# Mutating an antibody Fv against a HicA family toxin

The target is a type II toxin-antitoxin system HicA family toxin from Anaerolinea sp.: MGRLTGFSGREVRRVAVETGWEHLRTTGDHFHYGKVGNPLNLSIPDHRSIAPGTLRQIIKTMGLTPDEFLRLAKK

The starting antibody Fv, with each chain numbered sequentially, is: VH: QVQLKQSGPGLVQPGGSLSITCTVSGFSLTSYDMHWVRQSPGKGLEWLGVIWIGGSTLYNTPFTSRLSINKDNSKSQVFFKMNSLQSNDTAIYYCARAGPYYSTYIAYWGQGTLVTVSA VL: DIQMTQSPVILSVSPGERVSFSCRASQSVDFVLHWYQQRTNGSPRLLIKYASILMSGIPSRFSGSGSGTDFTLSINSVESEDIADYYCQQTYSSRSTFGAGTKLELK

Predicted complex (target, then binder):
């Protein structure tokens, strides 16, 4: 729904590192992360606003529910 | 328990070579990248290079012509060699293990090897 | 290369005081910035990764903040065991760099 609007790439990257993802490299406008025990890598764009569909996929790859992500992102 | 043990101190004459062996335990060199960092009174901590899990290397630009890092996974040893030392290369040299998986910060440090280059 | 500038060179404080360490990058490193403590005759120890994530076993009086180019390490109530040199490191670039360090001493 509309609850996943208005998040910047930096806010999403902060949640990633706080939940155990490790920075691998940054290429162009994308930050790449990996996590022990997860076969997938994250690719998070360096955008001021992440499209909600893209954010939904990133949250899923992190192993979070939207509610868990929203709680972690609010601090 | 993770341990990084470095071979002992060295006295090197100007123009000479430095070799340090870092023997690791509590983890596999096939699972973690290994870094080398030195520390001098004038410059503090200075990153020298990395040997990645697969064995390829990247050296800090000033050292590319005189630094060689190798490893033997089966012996749990990392080898550091630097040539053409001068007095400003006097420092404590550390081997260092990266964080888990692909991370590049340094989670564990060896005890350091003091290397003195005589004037 | 990305230059890391730490200030001040020396911090002199009394026990129980709050202290802050500054680290500034010559270009953005996002928050891919780490803090290390080194006591006399010891090897460095990782305190904080990614600007603000406290490592396991590090006392909660330590904290970190910042992103982009300006970063701060803080100790909210200095103890005698905190006497050490403190270094920041960026790993945003594959050629990582350290700051020159800040020495913490007690008055």
């Amino acid at each position: 729904m509309g609850r996943l609007t208005g998040f910047s790439g930096r806010e999403v990257r902060r949640v990633a590192v706080e939940t155990g993802w490790e920075h691998l490299r940054t290429t162009g406008d994308h930050f790449h992360y990996g996590k022990v025990g997860n076969p997938l890598n994250l690719s998070i764009p360096d955008h001021r606003s992440i499209a909600p569909g893209t954010l939904r996929q990133i949250i899923k790859t992190m192993g979070l529910t939207p509610d868990e992500f929203l709680r972690l992102a609010k601090k | 328990q993770v341990q990084l043990k470095q071979s002992g101190p060295g006295l090197v004459q100007p123009g000479g070579s430095l070799s340090i062996t870092c023997t690791v335990s509590g983890f596999s060199l096939t699972s973690y990248d290994m870094h080398w960092v030195r520390q001098s009174p004038g410059k503090g901590l200075e990153w020298l290079g990395v040997i990645w899990i697969g064995g390829s290397t990247l050296y800090n630009t000033p050292f590319t012509s005189r630094l060689s890092i190798n490893k033997d996974n089966s012996k749990s040893q990392v080898f550091f060699k630097m040539n053409s030392l001068q007095s400003n290369d006097t420092a404590i040299y550390y081997c260092a293990r990266a964080g888990p998986y692909y991370s590049t910060y340094i989670a564990y440090w060896g005890q350091g090897t003091l290397v003195t280059v005589s004037a | 290369d990305i230059q890391m500038t730490q200030s001040p060179v020396i911090l002199s404080v009394s026990p129980g005081e709050r202290v802050s360490f500054s680290c500034r990058a010559s270009q953005s490193v996002d928050f891919v910035l780490h803090w290390y403590q080194q006591r006399t005759n010891g090897s460095p120890r990782l305190l904080i990764k990614y600007a603000s994530i406290l490592m396991s076993g590090i006392p909660s009086r330590f904290s970190g903040s910042g992103s982009g180019t300006d970063f701060t390490l803080s100790i909210n109530s200095v103890e005698s065991e905190d006497i050490a040199d403190y270094y920041c490191q960026q790993t945003y670039s594959s050629r990582s760099t350290f700051g020159a360090g800040t020495k913490l001493e007690l008055k």

The site spans a target helix carrying R10, R13, R14, V17 and E18, strands carrying E22, H23, L24, T26, F31 and G34, and a loop with K35 and V36. At the start, the light chain covers the helix and neighboring strand residues, while heavy CDR-H3 reaches from target E22 to V36. Both chains meet E22, through heavy S103 and Y105 and light K49 and Y50.

All structures and binding effects here come from computation rather than measurement, so they may be mistaken. Each trial is made on the best design so far, called the baseline.

## 1. Heavy Y to F at position 102, light Y to S at position 92

Heavy Y102 rests against target L24, and light Y92 against target T26 and F31. With both mutated, predicted binding is about the same, and the baseline stays.

Heavy F102 keeps the L24 contact, while light S92 only grazes target H23 and T26. Neither the heavy hydroxyl nor the light ring seems essential, although opposing effects could cancel.

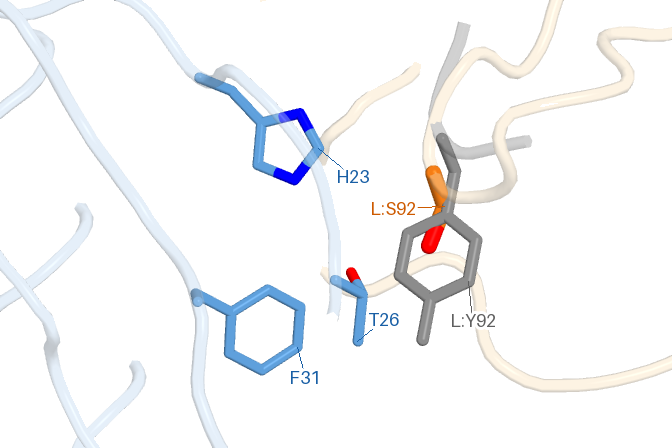
Light Y to S at position 92 beside target H23, T26 and F31, with the old side chain gray, the new one orange and target residues blue. These views use one predicted model apiece and draw its polar contacts as dashes; the text goes by what most predictions agree on, which may be fewer bonds.

## 2. Light V to N at position 32

Light V32 lies against target H23. The mutation is computed to be roughly neutral and is not kept.

N32 hydrogen-bonds to H23, and small heavy-chain contacts appear, but light D30 loses its salt bridge to target R10 and light F31 leaves target V17. The gains and losses may simply balance.

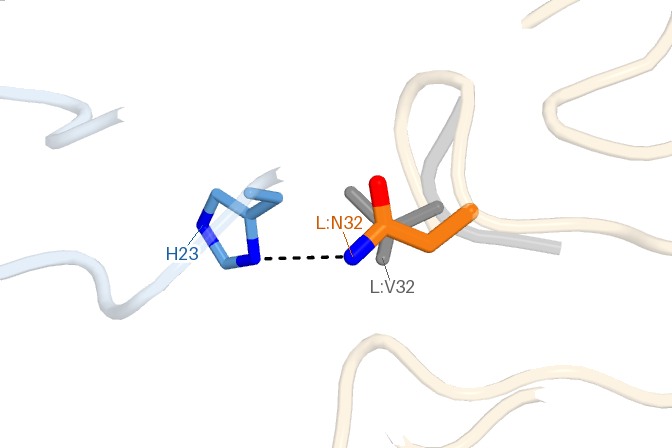
Light V to N at position 32, with target H23.

## 3. Light D to M at position 30, light F to D at position 31

Light D30 forms salt bridges with target R10 and R13 and touches target F31. Light F31 lies across target R10, R13, R14 and V17. The double mutant is expected to be a weaker binder and is dropped.

It has no reliable pose from which to read contacts. Moving the acid along by a residue apparently cannot replace the original pairing of charge and ring, but either mutation could be responsible.

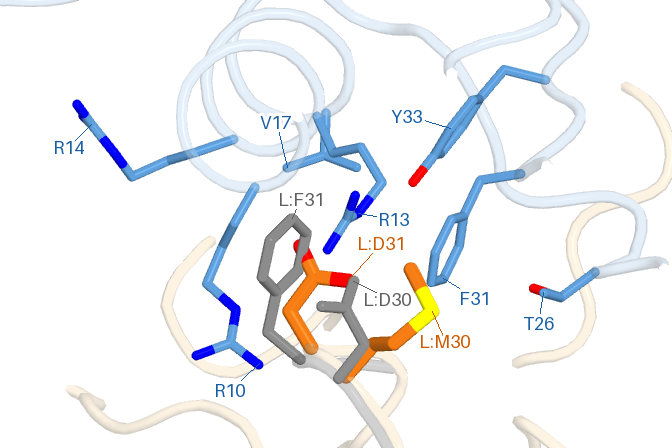
Light D to M at position 30 and F to D at position 31, laid onto the baseline pose near target R10, R13, R14 and V17.

## 4. Heavy Y to N at position 105, light S to Y at position 52

Heavy Y105 packs against target E22 and hydrogen-bonds to it. Light S52, in CDR-L2, has no steady target contact. Together the mutations are computed to be favorable, and both enter the baseline.

Light Y52 reaches target R14 and E18, hydrogen-bonding to the latter. Heavy N105 still bonds to E22, now joined by heavy S103, while light D30 and F31 let go of target R10. Covering more of the helix is a plausible source of the gain, though the pair is not separated.

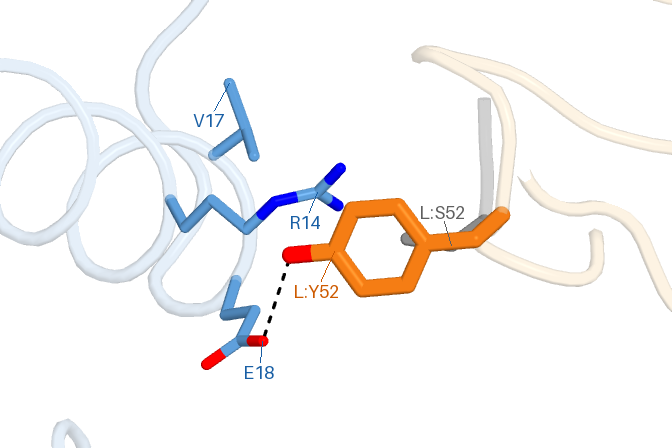
Light S to Y at position 52, with target R14, V17 and E18.

## 5. Light F to Y at position 31

Light F31, in CDR-L1, now sits against target R13 and V17. Adding a hydroxyl gives what is expected to be a weaker binder, so the baseline holds.

Y31 contacts target R10 and R14 instead. Light Y52 loses its bond to E18, and light I53 loses V17. The longer, more polar side chain seems to unsettle the neighboring packing on the helix.

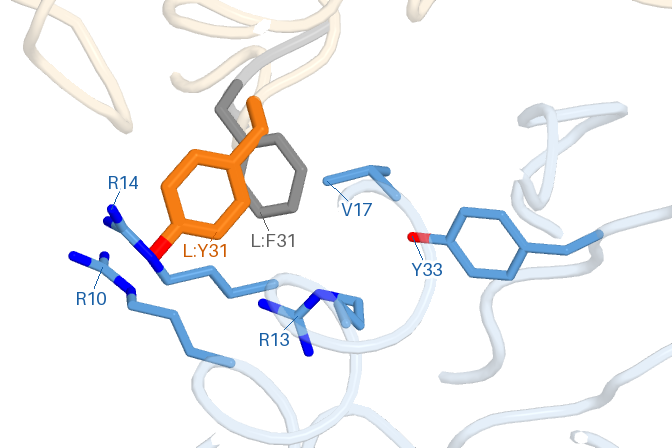
Light F to Y at position 31, with target R10, R13, R14, V17 and Y33.

## 6. Heavy S to G at position 103, light Y to R at position 52

Heavy S103 touches and hydrogen-bonds to target E22. Light Y52 leans on target R14 and E18, with a hydrogen bond to E18. Predicted binding hardly moves, and neither mutation is retained.

R52 makes a salt bridge with E18 but also lies against the positive R14, so repulsion may offset the attraction. Heavy G103 merely brushes E22 and H23, and that lost contact could also mask a gain.

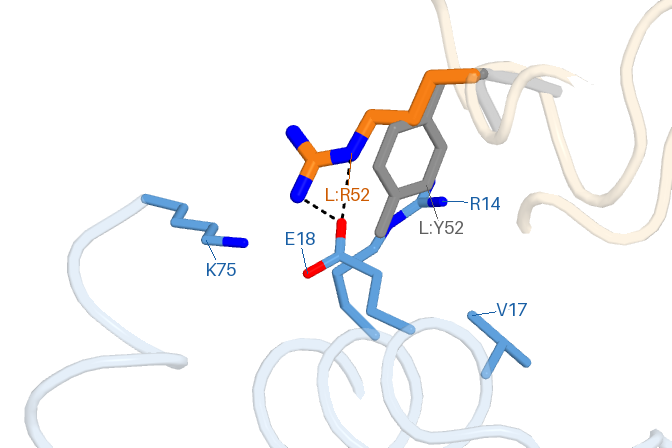
Light Y to R at position 52, with target R14, V17, E18 and K75.

## 7. Light D to V at position 30, light Y to R at position 52

Light D30 pairs with target R13 and touches target F31, while light Y52 covers R14 and E18. This combination is computed to be strongly unfavorable and is set aside.

No dependable pose emerges. Because R52 is tolerated in trial 6, suspicion falls on V30, which cannot pair with an arginine. The mutation is not tested alone, however.

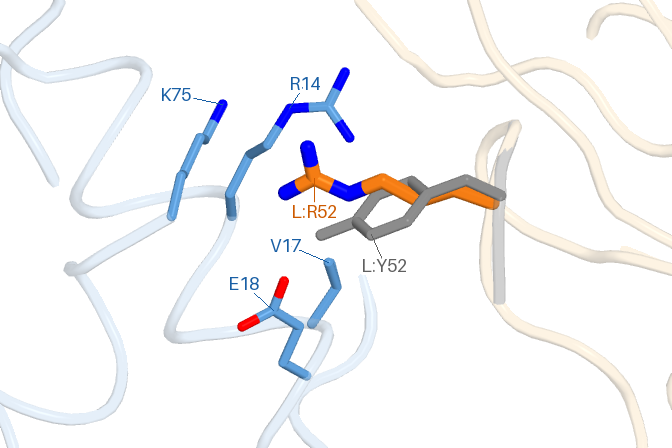
Light Y to R at position 52, laid onto the baseline pose near target R14, V17, E18 and K75.

## 8. Heavy P to Y at position 100, light F to L at position 31

Heavy P100 has only glancing contact with target E22 and V36, and light F31 packs against target R13 and V17. The variant is expected to be a stronger binder and becomes the baseline.

Heavy Y100 spreads over target E22, G34, K35 and V36 and hydrogen-bonds to the K35 backbone. Light L31 just skims R14 and V17. The contacts point toward the tyrosine, though the smaller leucine might also ease the fit against the helix.

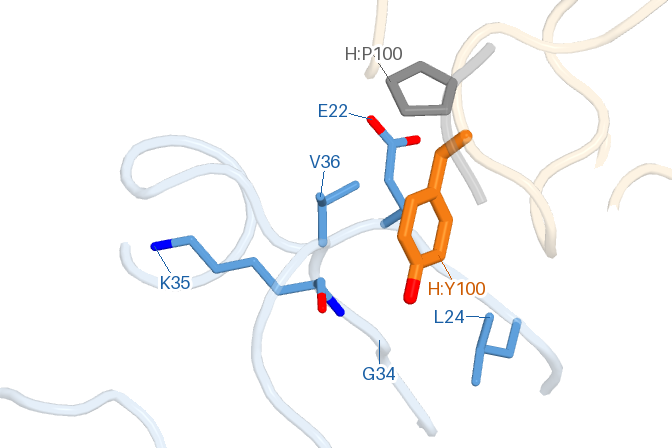
Heavy P to Y at position 100, with target E22, L24, G34, K35 and V36.

## 9. Light Y to F at position 50

Light Y50 packs against target V17, E22 and H23, and hydrogen-bonds to E22 and the H23 backbone. Without its hydroxyl, the Fv is expected to be a much weaker binder, and Y50 stays.

The mutant cannot be placed with confidence. Since the ring remains, the likely explanation is that the hydroxyl anchors the light chain to the strand. Phenylalanine would cover those polar target groups without satisfying them.

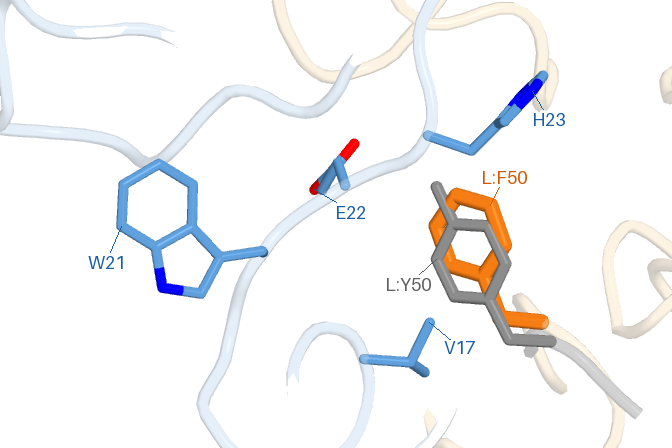
Light Y to F at position 50, with target V17, W21, E22 and H23.

## 10. Heavy Y to F at position 100, light Y to F at position 50

Heavy Y100 lies over target E22 and G34 to V36, bonding to the K35 backbone. Light Y50 bonds to E22 and the H23 backbone. Removing both hydroxyls is computed to be highly unfavorable, leaving the baseline unchanged.

Again the pose is uncertain. Light F50 alone does comparable damage, so this says little about heavy F100.

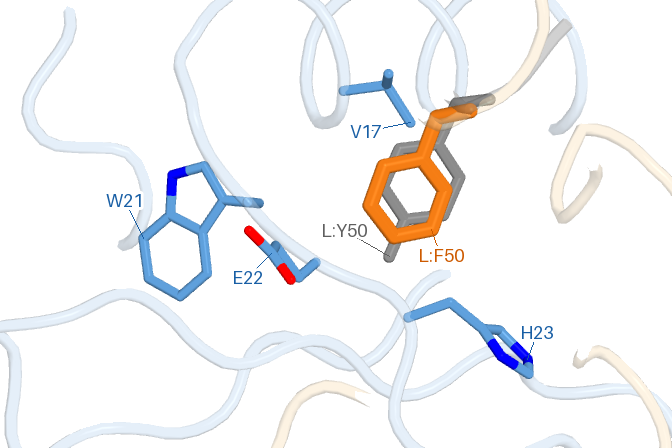
Light Y to F at position 50, shown with target V17, W21, E22 and H23.

## 11. Light Y to F at position 52

Light Y52 rests on target R14 and E18 and hydrogen-bonds to E18. The mutation is computed to be favorable and is carried forward.

F52 keeps both neighbors and adds target V17, while light L31 settles against R14. The ring probably fits the valine and the aliphatic stems of the charged residues better without a hydroxyl. An exposed hydrogen bond is often worth little, because water can supply it just as well.

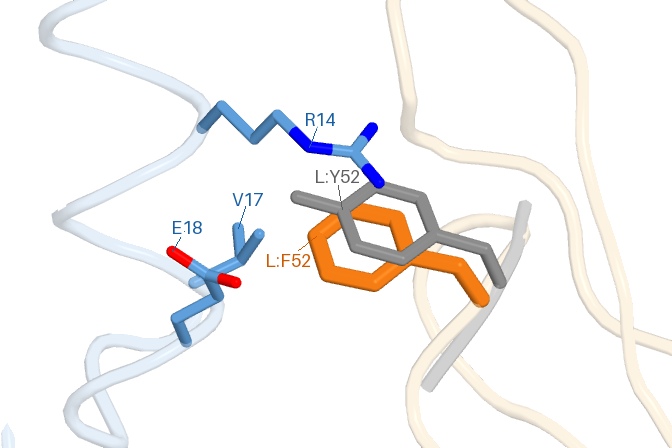
Light Y to F at position 52, with target R14, V17 and E18.

## 12. Light D to Q at position 30, light F to Y at position 52

Light D30 holds its salt bridge to target R13 and touches target F31. Light F52 covers R14, V17 and E18. A far weaker binder is expected from this pair, and it is discarded.

The Fv adopts a different pose, with Q30 against target E18 and Y52 over at target R71 and L72. Earlier baselines carry Y52 at the original site, so losing the charge at light 30 is the likelier cause.

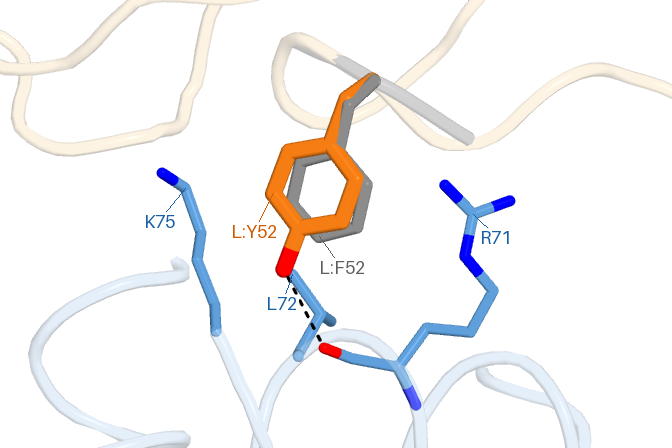
Light F to Y at position 52, with the old binder laid onto the new pose near target R71, L72 and K75.

## 13. Heavy N to R at position 105

By now heavy N105 scarcely reaches target E22. With arginine, the Fv is expected to be a stronger binder, and this becomes the baseline.

R105 forms a salt bridge with E22, which also pairs with light K49. Heavy Y100 gains packing on target L24 and G34, while heavy Y102 leaves L24. Length and positive charge probably both help in reaching the glutamate.

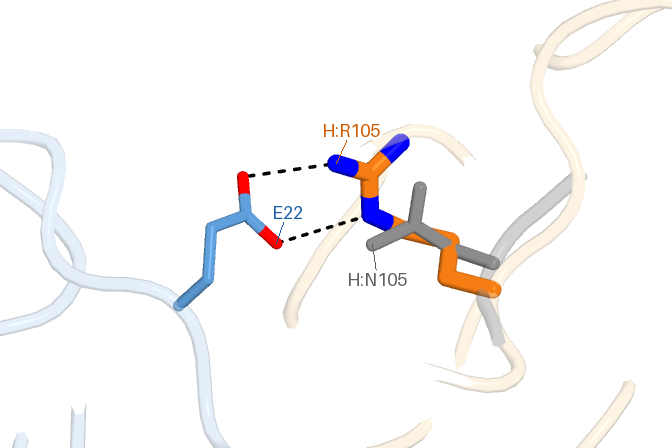
Heavy N to R at position 105, with target E22.

## 14. Heavy Y to W at position 100

Heavy Y100 contacts target E22, L24, G34, K35 and V36, including the bond to the K35 backbone. The larger ring is computed to make little difference and is not adopted.

W100 keeps only V36, and heavy Y102 returns to L24. That may partly compensate, but the contacts do not really explain why so much is lost so cheaply.

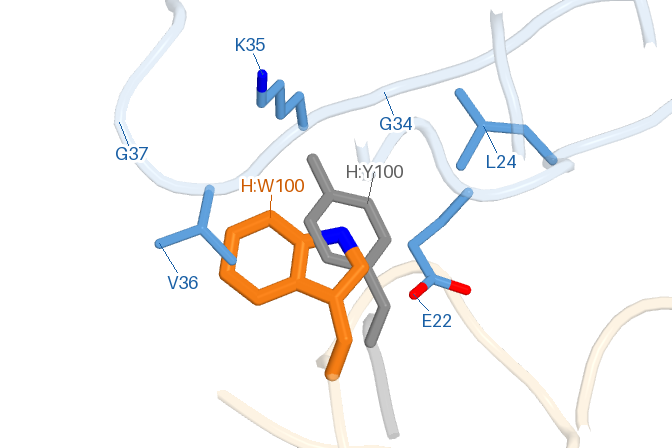
Heavy Y to W at position 100, with target E22, L24, G34, K35 and V36.

## 15. Heavy R to Y at position 105

Heavy R105 is paired with target E22 in a salt bridge. Restoring the starting tyrosine is computed to be unfavorable, so arginine remains.

Y105 packs against E22 and hydrogen-bonds to it, and heavy Y102 regains L24. With both tyrosine and asparagine falling short of arginine, E22 appears to prefer a charged partner here.

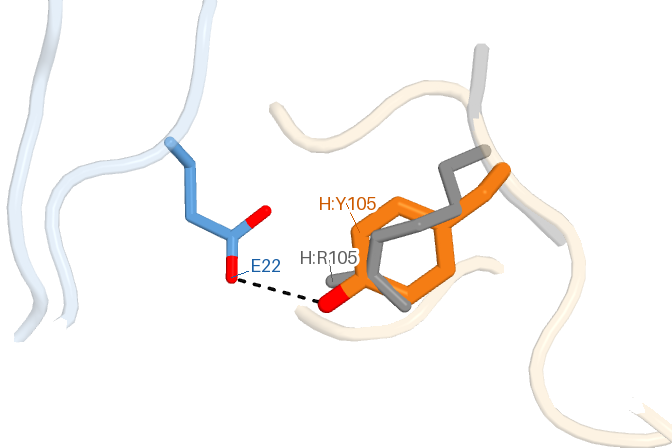
Heavy R to Y at position 105, with target E22.

## The final design and what the target wants

The best design overall comes from trial 13: VH: QVQLKQSGPGLVQPGGSLSITCTVSGFSLTSYDMHWVRQSPGKGLEWLGVIWIGGSTLYNTPFTSRLSINKDNSKSQVFFKMNSLQSNDTAIYYCARAGYYYSTRIAYWGQGTLVTVSA VL: DIQMTQSPVILSVSPGERVSFSCRASQSVDLVLHWYQQRTNGSPRLLIKYAFILMSGIPSRFSGSGSGTDFTLSINSVESEDIADYYCQQTYSSRSTFGAGTKLELK

It differs from the start by heavy P to Y at position 100 and Y to R at position 105, and light F to L at position 31 and S to F at position 52. It is expected to be a much stronger binder than the starting Fv, and its modelled interface is confident.

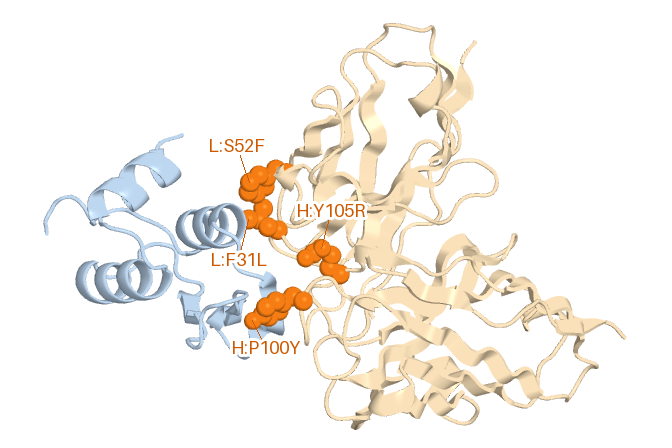
The final complex, with the target pale blue, the binder pale orange and the side chains that differ from the start as orange spheres.

The predictions favor an interface organized around target E22. Light 50 needs tyrosine, whose hydroxyl can engage E22 and the H23 backbone, and heavy 105 does best with arginine, alongside the unmutated light K49. At heavy 100, a large aromatic suits the surface toward V36, with tyrosine and tryptophan about equal.

On the target helix, they favor aspartate at light 30 opposite R13, phenylalanine at light 52 over R14, V17 and E18, and a nonpolar residue such as leucine at light 31. Light 32 and 92 and heavy 102 and 103 look more forgiving.

The changes to avoid are removing the hydroxyl at light 50, adding one at light 31 or to the phenylalanine at light 52, and neutralizing heavy 105. Light D30 is also best left alone: every variant lacking it is predicted to bind more weakly, though each carries a second mutation.